# Editing a helical minibinder against the TipAS antibiotic-recognition domain

The starting design was a 74-residue minibinder that laid its third helix across a largely hydrophobic surface of its target, a bacterial TipAS antibiotic-recognition domain-containing protein.

Target sequence: MLEIFPEFGAMRTFQAQDEKVRTQVCRLQEFITDHFYDCTDDILKSLGEMYAADGRFKETIDRAGGEGTAEFVRKSIEAYLL

Starting binder sequence: SRFRAVVRAAARRVARKNPEIARQLREYLEENAEEAEREFRERGWDDPELSEEEAVDPFLLRTGHPWLVELLAQ

The predicted pose of the binder on its target:
Amino acid sequence: MLEIFPEFGAMRTFQAQDEKVRTQVCRLQEFITDHFYDCTDDILKSLGEMYAADGRFKETIDRAGGEGTAEFVRKSIEAYLL
Amino acid sequence: SRFRAVVRAAARRVARKNPEIARQLREYLEENAEEAEREFRERGWDDPELSEEEAVDPFLLRTGHPWLVELLAQ
């Protein structure tokens, strides 16, 4: 459960609309909501954009899941929220 | 200071969900206080016309959240 970003990295070759990917986005949102703050859909969208744009987040996420993981997370969140 | 007050308020907000995570977040923010306080000023959250509550949400999203990302990357 706590390996959310490594697991995202493992599915980087999946389509963002894949059910496994959608489930992973749901896990991220639920973890933040259950343990940190209420992660509304608007907040989740903002997080995806921050993950890809802000080097603090991007570097950590890409280290955990491999290069391109943060951008995949952003795209997966966008697909999830459509 | 207003920064420290917002840190305490943010930790209290998180503790309603998970007291252990709130404690770890507070330790992280204290260990990284200089960087966190600089961002706090740069973002304008030290504005005396903002309430602590109004500052907590953006503070958690921009300054508290990097620690959470580190946790989820393990």

From that helix, His65 hydrogen-bonded to target Tyr37 and Tyr51, Val69 sat among target Phe5, Tyr51, Phe57, Thr60 and Ile61, and Leu72 met target Ile4, Phe5 and Phe31. To one side, binder Val14, Ile21, Leu25, Leu60, Trp67 and Leu68 gathered around target Phe36. Binder Lys17 formed a salt bridge with target Asp38, as did binder Glu39 with target Arg56.

Structures and outcomes alike were computed: a prediction of the interface, not an assay, decided each verdict. Let us take the mutants in turn, comparing each with the baseline, the best design up to that point.

## 1. H65Y/V69K

H65Y/V69K scored far below the baseline. The mutant could not be placed reliably on the target, so we have only the old contacts to reason from. Tyrosine may have been too large for the hydrogen-bonded site of His65, while lysine brought a charge into the hydrophobic surroundings of Val69. Neither edit was kept.

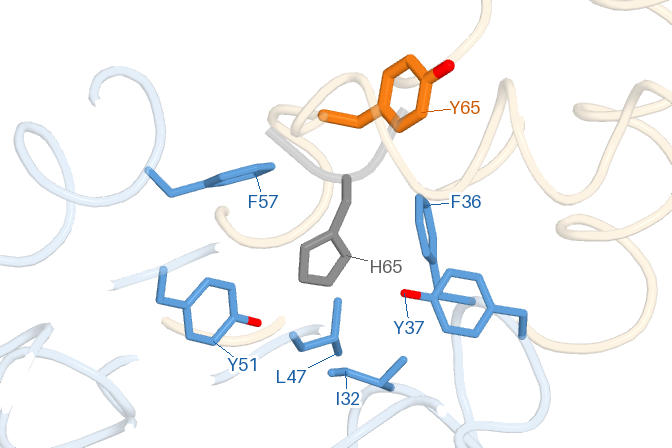
H65Y laid onto the earlier design's pose, with the old side chain gray, the new one orange, and target residues, including Tyr37 and Tyr51, blue. Each close-up shows one of several predicted models, with close polar atoms joined by dashes; the discussion ignores those that don't recur across predictions.

## 2. W67F/A73S

W67F/A73S was predicted to improve binding greatly. Phe67 lay against target Phe36, as the tryptophan had. Ser73, like the alanine, only grazed the target, though now also at Leu2 and Ile61, and binder His65 gained contact with target Met50. The smaller ring perhaps let the helix settle better, but these modest changes hardly explain so large a gain. Both edits entered the baseline.

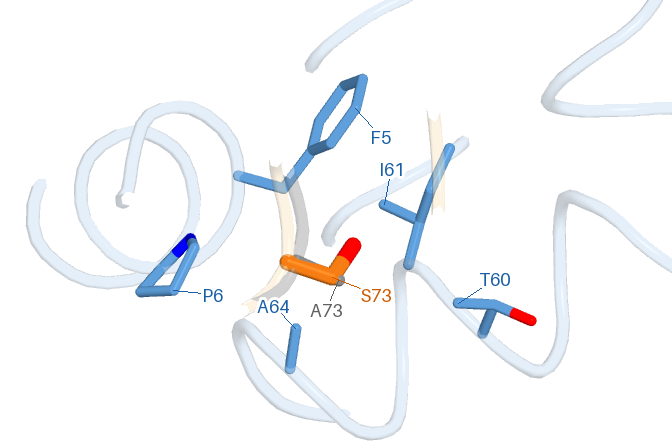
A73S beside target Phe5, Pro6, Thr60, Ile61 and Ala64.

## 3. V69L/L72F

The predicted effect of V69L/L72F was negative. Both larger side chains reached further, Leu69 adding target Phe5, and Phe72 adding target Leu28 and Ile32. But binder Leu68 lost target Phe31, and binder Leu71 lost target Leu2. The extra bulk may have pushed those neighbours off the surface. The baseline stood.

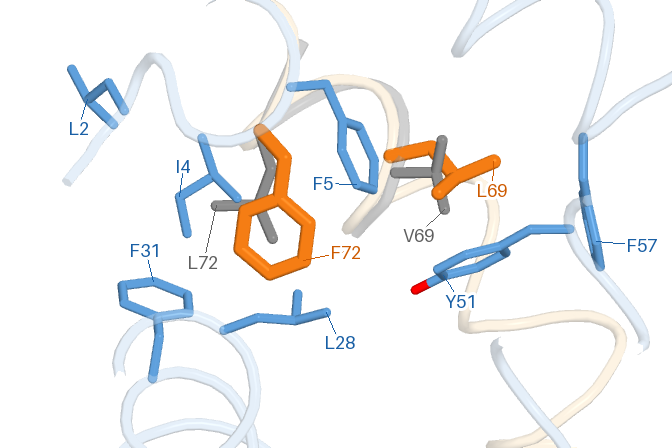
V69L/L72F among target Phe5, Leu28, Phe31, Tyr51 and Phe57.

## 4. T63I/P66R

T63I/P66R scored far above the baseline. Binder position 63 made no lasting target contact before or after. Pro66 had touched target Phe57; arginine kept that contact and formed a salt bridge with target Asp54, despite lying against the like-charged target Arg56. Binder Glu35 also paired with that arginine, and binder His65 gained target Ile32. Removing a proline may have steadied the helix too, though neither edit was tested alone. Both were carried forward.

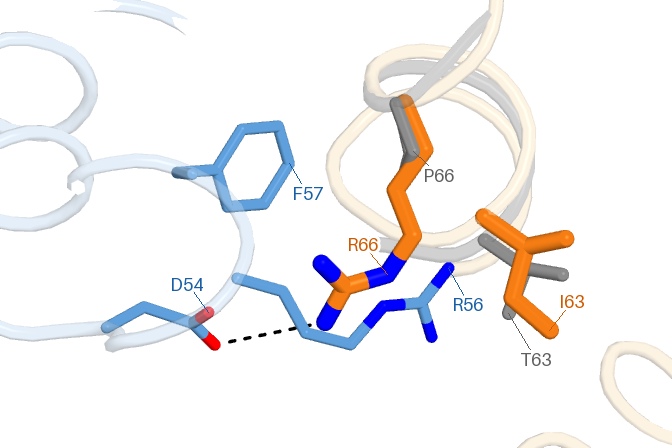
T63I/P66R with target Asp54, Arg56 and Phe57.

## 5. V69L/S73A

V69L/S73A was predicted to be strongly deleterious and was dropped. Leu69 lost the valine's contact with target Thr60, while position 73 stayed at the fringe. Nearby, binder His65 lost target Met50 and Phe57, and binder Arg66 lost its salt bridge, although binder Glu70 gained one with target Arg63. Once again, a longer side chain at 69 seemed to disturb its neighbours.

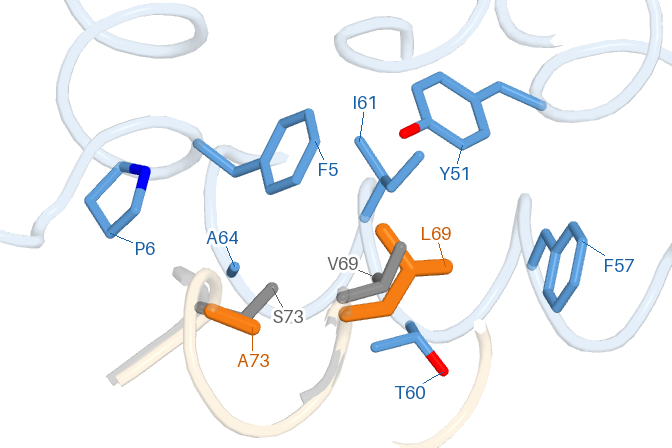
V69L/S73A with target Phe5, Tyr51, Phe57, Thr60 and Ala64.

## 6. L60Y/V69L

L60Y/V69L had a large negative predicted effect, leaving the baseline unchanged. Tyr60 kept target Tyr37 but lost target Phe36, as did binder Leu25. Leu69 again gave up target Thr60, and the bridge from binder Arg66 to target Asp54 again disappeared. Every mutant containing V69L had scored lower, which suggests that compact valine fitted this site better.

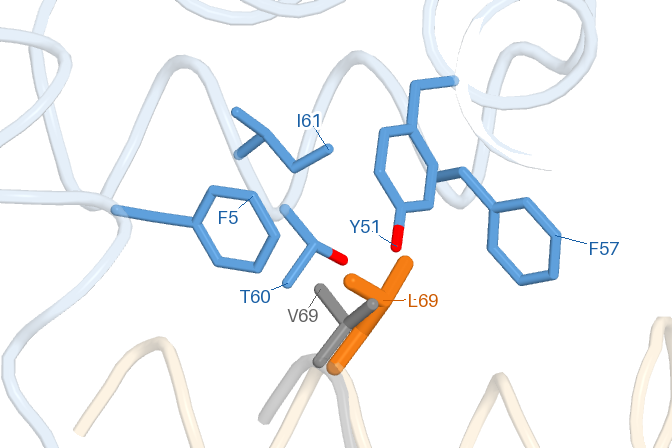
V69L among target Phe5, Tyr51, Phe57, Thr60 and Ile61.

## 7. E35D/R62K

E35D/R62K was predicted to be neutral and was not adopted. Notice that both edits preserved charge. The shorter Asp35 lost the glutamate's packing against target Arg56 but retained the salt bridge. Lys62 stayed against target Met50 without the arginine's bridge to target Asp54, so that bridge appeared dispensable.

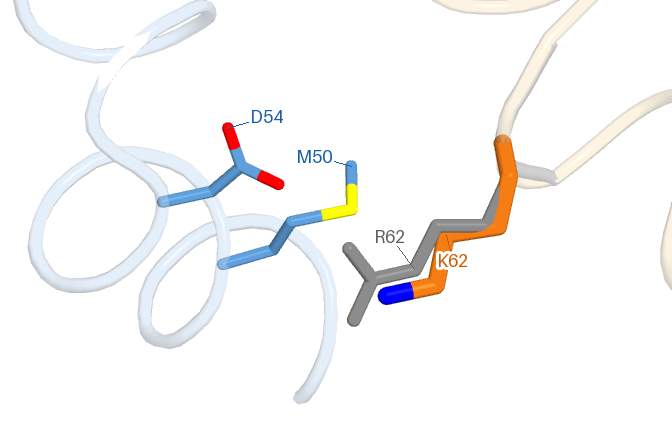
R62K beside target Met50 and Asp54.

## 8. R62V/S73A

R62V/S73A scored about level with the baseline, which stayed in place. Val62 gave up the bridge to target Asp54 and only skimmed target Met50 and Phe57. Ala73 was peripheral, like the serine, and binder Glu70 gained a hydrogen bond to target Thr60. If alanine was tolerated here, then W67F probably mattered more in mutant 2, and V69L in mutant 5, although compensation between edits remains possible.

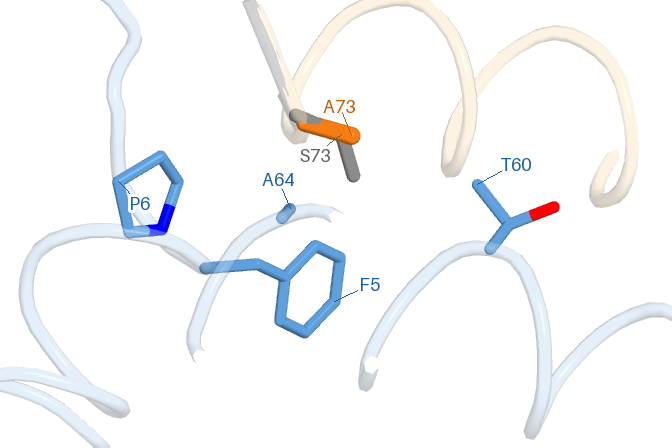
S73A near target Phe5, Pro6, Thr60 and Ala64.

## 9. K17E/H65N

K17E/H65N was predicted to impair binding severely. Lys17 had stretched along target residues 33 to 37, hydrogen-bonding to the Thr33 backbone and pairing with Asp38. Glutamate, plausibly repelled by that aspartate, touched only target His35. The smaller Asn65 lost the hydrogen bonds to target Tyr37 and Tyr51, and binder Asn18 and Ile21 lost contacts as well. Either edit could have been responsible, and neither was kept.

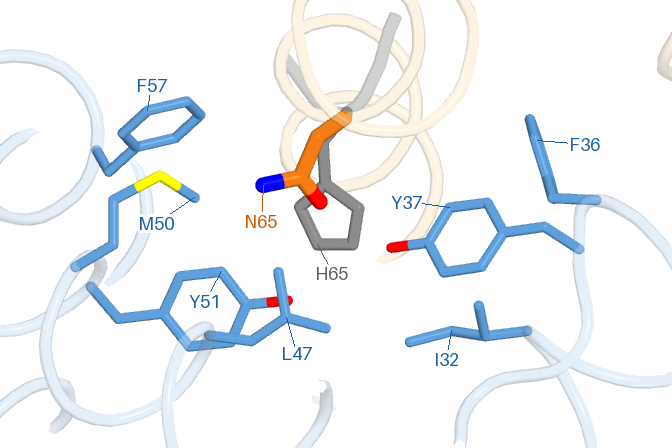
H65N among target Ile32, Tyr37, Leu47, Met50, Tyr51 and Phe57.

## 10. N18H/L72K

N18H/L72K scored far below the baseline and was set aside. His18 still touched target His35, but without the asparagine's hydrogen bond. Lys72 kept the backbone hydrogen bonds to target Ile4 and Phe5, lost target Leu2, and formed a salt bridge with target Glu3. That bridge may not have repaid the cost of placing a charge in a hydrophobic patch.

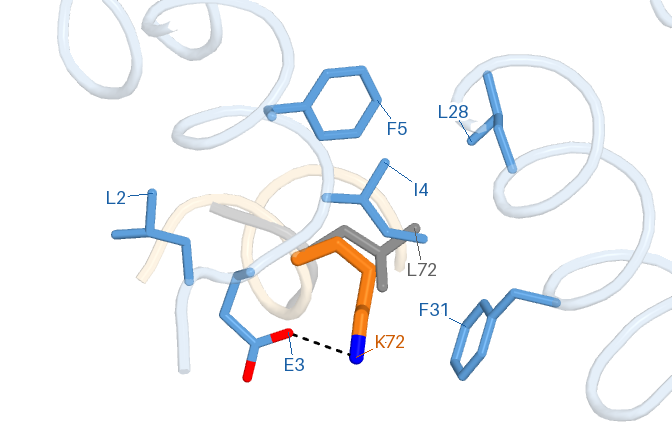
L72K with target Leu2, Glu3, Ile4, Phe5 and Phe31.

## 11. K17A/L25R

For K17A/L25R, the predicted effect was strongly negative, and the baseline held. No dependable model of the complex emerged. From chemistry alone, alanine could not have reproduced the lysine's reach to target Thr33 and Asp38, and arginine put a charge where Leu25 had rested against target Phe36.

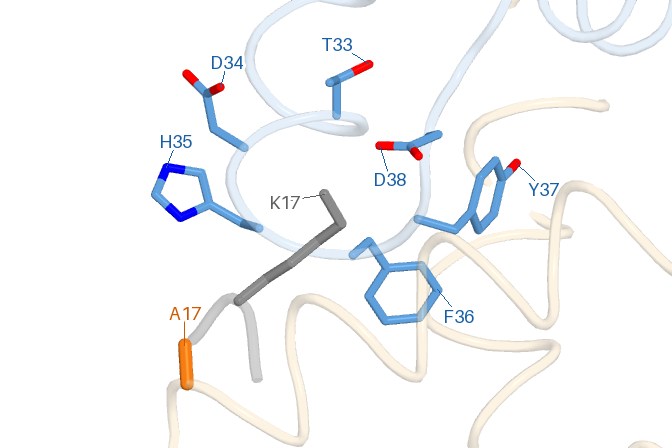
K17A laid onto the earlier design's pose, beside target Thr33 through Asp38.

## 12. R66E/L72W

R66E/L72W was predicted to be highly deleterious. Glu66 exchanged the salt bridge with target Asp54 for one with target Arg56. Trp72 reached target Leu28 and Ile32 but left Leu2, while binder Leu68 lost target Ile32 and binder Val69 lost target Ile61. Recall the phenylalanine at 72: here too, a large ring seemed to displace its neighbours, though the charge reversal may have contributed. Both edits were discarded.

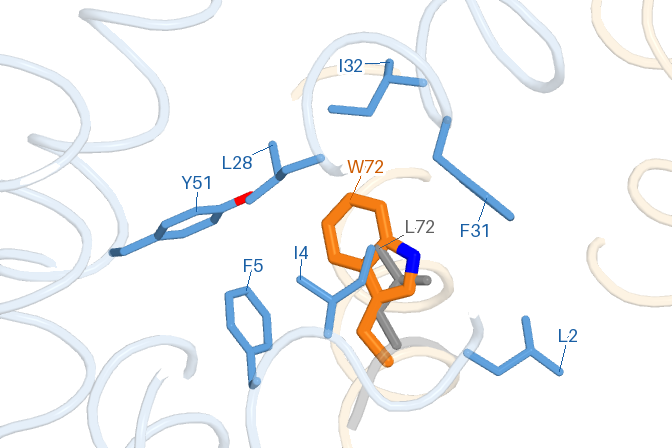
L72W among target Leu2, Ile4, Phe5, Leu28, Phe31 and Ile32.

## 13. V14L/R66L

With V14L/R66L, the design scored far below the baseline and went no further. Leu66 remained against target Arg56 and Phe57 but could not pair with Asp54. Leu14 touched target Phe36 as valine had, yet nearby binder Lys17 lost its packing with target Thr33 and Tyr37 and its bridge to Asp38. Added bulk one helical turn away may have nudged the lysine aside.

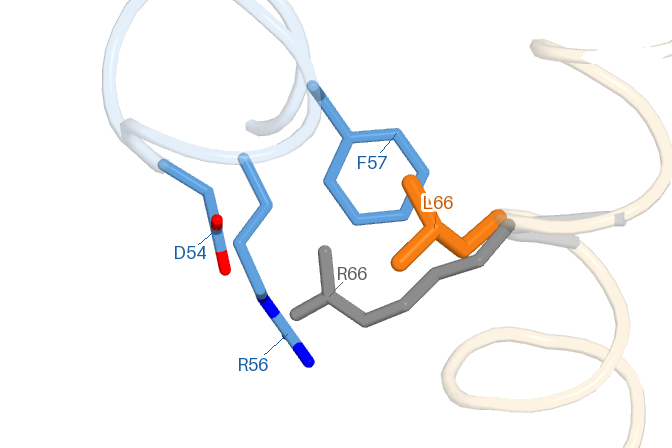
R66L beside target Asp54, Arg56 and Phe57.

## 14. F67L/L72M

F67L/L72M was predicted to impair binding and was not retained. Unlike phenylalanine, Leu67 made no consistent contact with target Phe36. Met72 traded target Leu2 for Leu28, and binder Leu71 came away from target Leu2 and Phe31. Losing the aromatic pairing, loosening the helix end, or both could explain the decline.

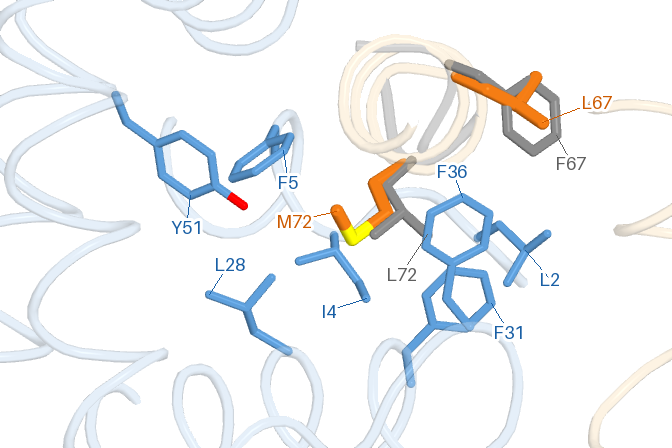
F67L/L72M with target Leu2, Phe5, Leu28, Phe31 and Phe36.

## 15. V14H/L60I

The predicted effect of V14H/L60I was large and negative, so the baseline remained. His14 kept the contact with target Phe36 and added a hydrogen bond to its backbone. However, Ile60 lost that residue, holding only target Tyr37, and binder Lys17 lost packing with target Thr33 and Phe36 along with its salt bridge. As with leucine, a larger residue at 14 appeared to crowd the lysine.

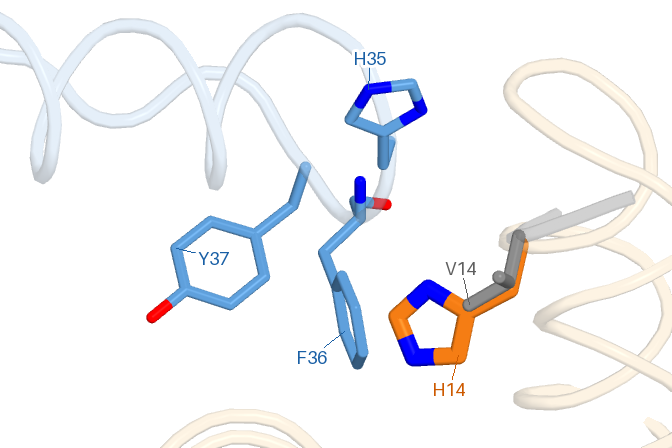
V14H beside target His35, Phe36 and Tyr37.

## 16. K17G/E70Q

K17G/E70Q scored far below the baseline and was dropped. Gly17 merely brushed target Asp34 and His35, while position 70 had only a faint contact with target Thr60 either way. Further off, binder Glu39 and Arg62 lost their salt bridges. The likelier cause was replacing the well-connected lysine with glycine, which also tends to weaken helices.

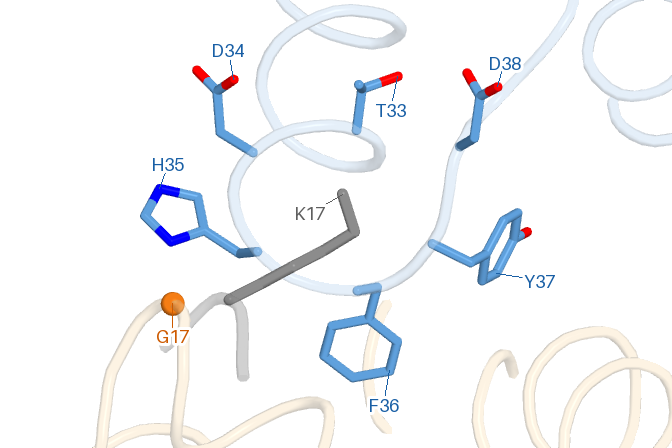
K17G alongside target Thr33 through Asp38.

## 17. Y28F/R66Y

Y28F/R66Y was predicted to be neutral and was not carried forward. Binder position 28 had no stable target contact in either form. Tyr66 gave up the bridge to target Asp54, stayed against target Arg56 and Phe57, and hydrogen-bonded to target Thr60. Binder Glu35 also lost its salt bridge. So a positive charge at 66 seemed replaceable, perhaps because tyrosine offered other contacts in return.

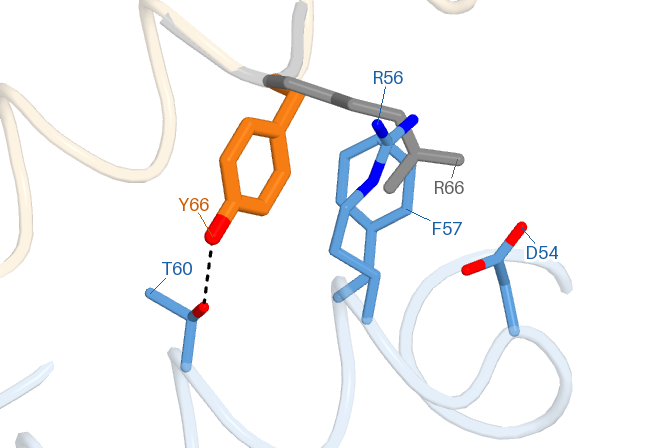
R66Y with target Asp54, Arg56, Phe57 and Thr60.

## 18. E35Q/S73Y

E35Q/S73Y was predicted to impair binding greatly, and neither edit was kept. Gln35 lost the salt bridge to target Arg56. Tyr73 pressed against target Arg63 and Ala64, where serine had only skimmed the surface, while binder Val69 lost target Ile61 and binder Leu72 lost its backbone hydrogen bond to target Ile4. Because the previous mutant had tolerated losing the same bridge, the bulky tyrosine was the stronger suspect.

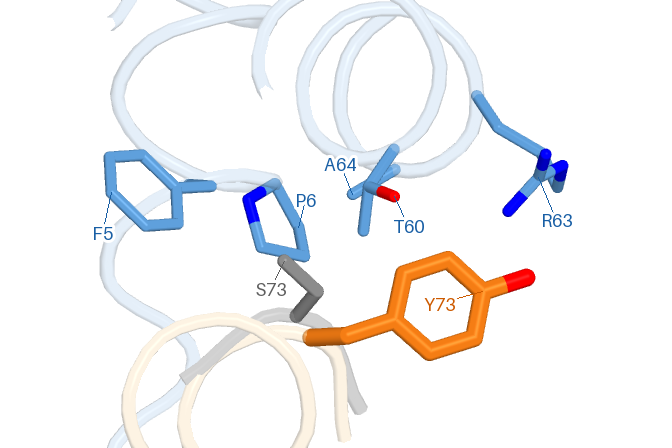
S73Y near target Phe5, Pro6, Thr60, Arg63 and Ala64.

## What this target wants from a binder

The best design was mutant 4, which carried T63I/P66R/W67F/A73S. It scored far above the start, with a confidently predicted interface.

Final binder sequence: SRFRAVVRAAARRVARKNPEIARQLREYLEENAEEAEREFRERGWDDPELSEEEAVDPFLLRIGHRFLVELLSQ

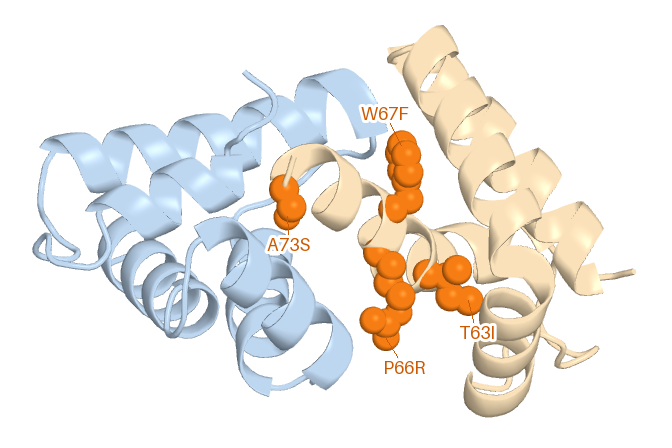
The whole final complex, with the target pale blue, the binder pale orange, and side chains that differ from the start as orange spheres.

So what should we take away? Since edits came in pairs, the preferences at single positions are inferences. The predictions favored a closely fitted third helix: His65 hydrogen-bonding to target Tyr37 and Tyr51, compact Val69 among the target's aromatic rings, and Leu72 against target Ile4, Phe5 and Phe31. Around target Phe36, they favored a hydrophobic collar including binder Val14, Leu25, Leu60 and Phe67, with the long, positive Lys17 reaching target Asp38.

The edges allowed more freedom. At binder position 66, arginine and tyrosine both served, each combining packing against target Phe57 with a polar contact. Binder position 62 accepted lysine or valine, 35 accepted aspartate, and 73 suited a small serine or alanine.

The predictions argued against replacing binder Lys17 or His65, putting charges at 25, 69 or 72, and adding bulk at 14, 69, 72 or 73. At those last positions, new contacts repeatedly came with losses nearby, and the favored side chains were those that left their neighbours in place.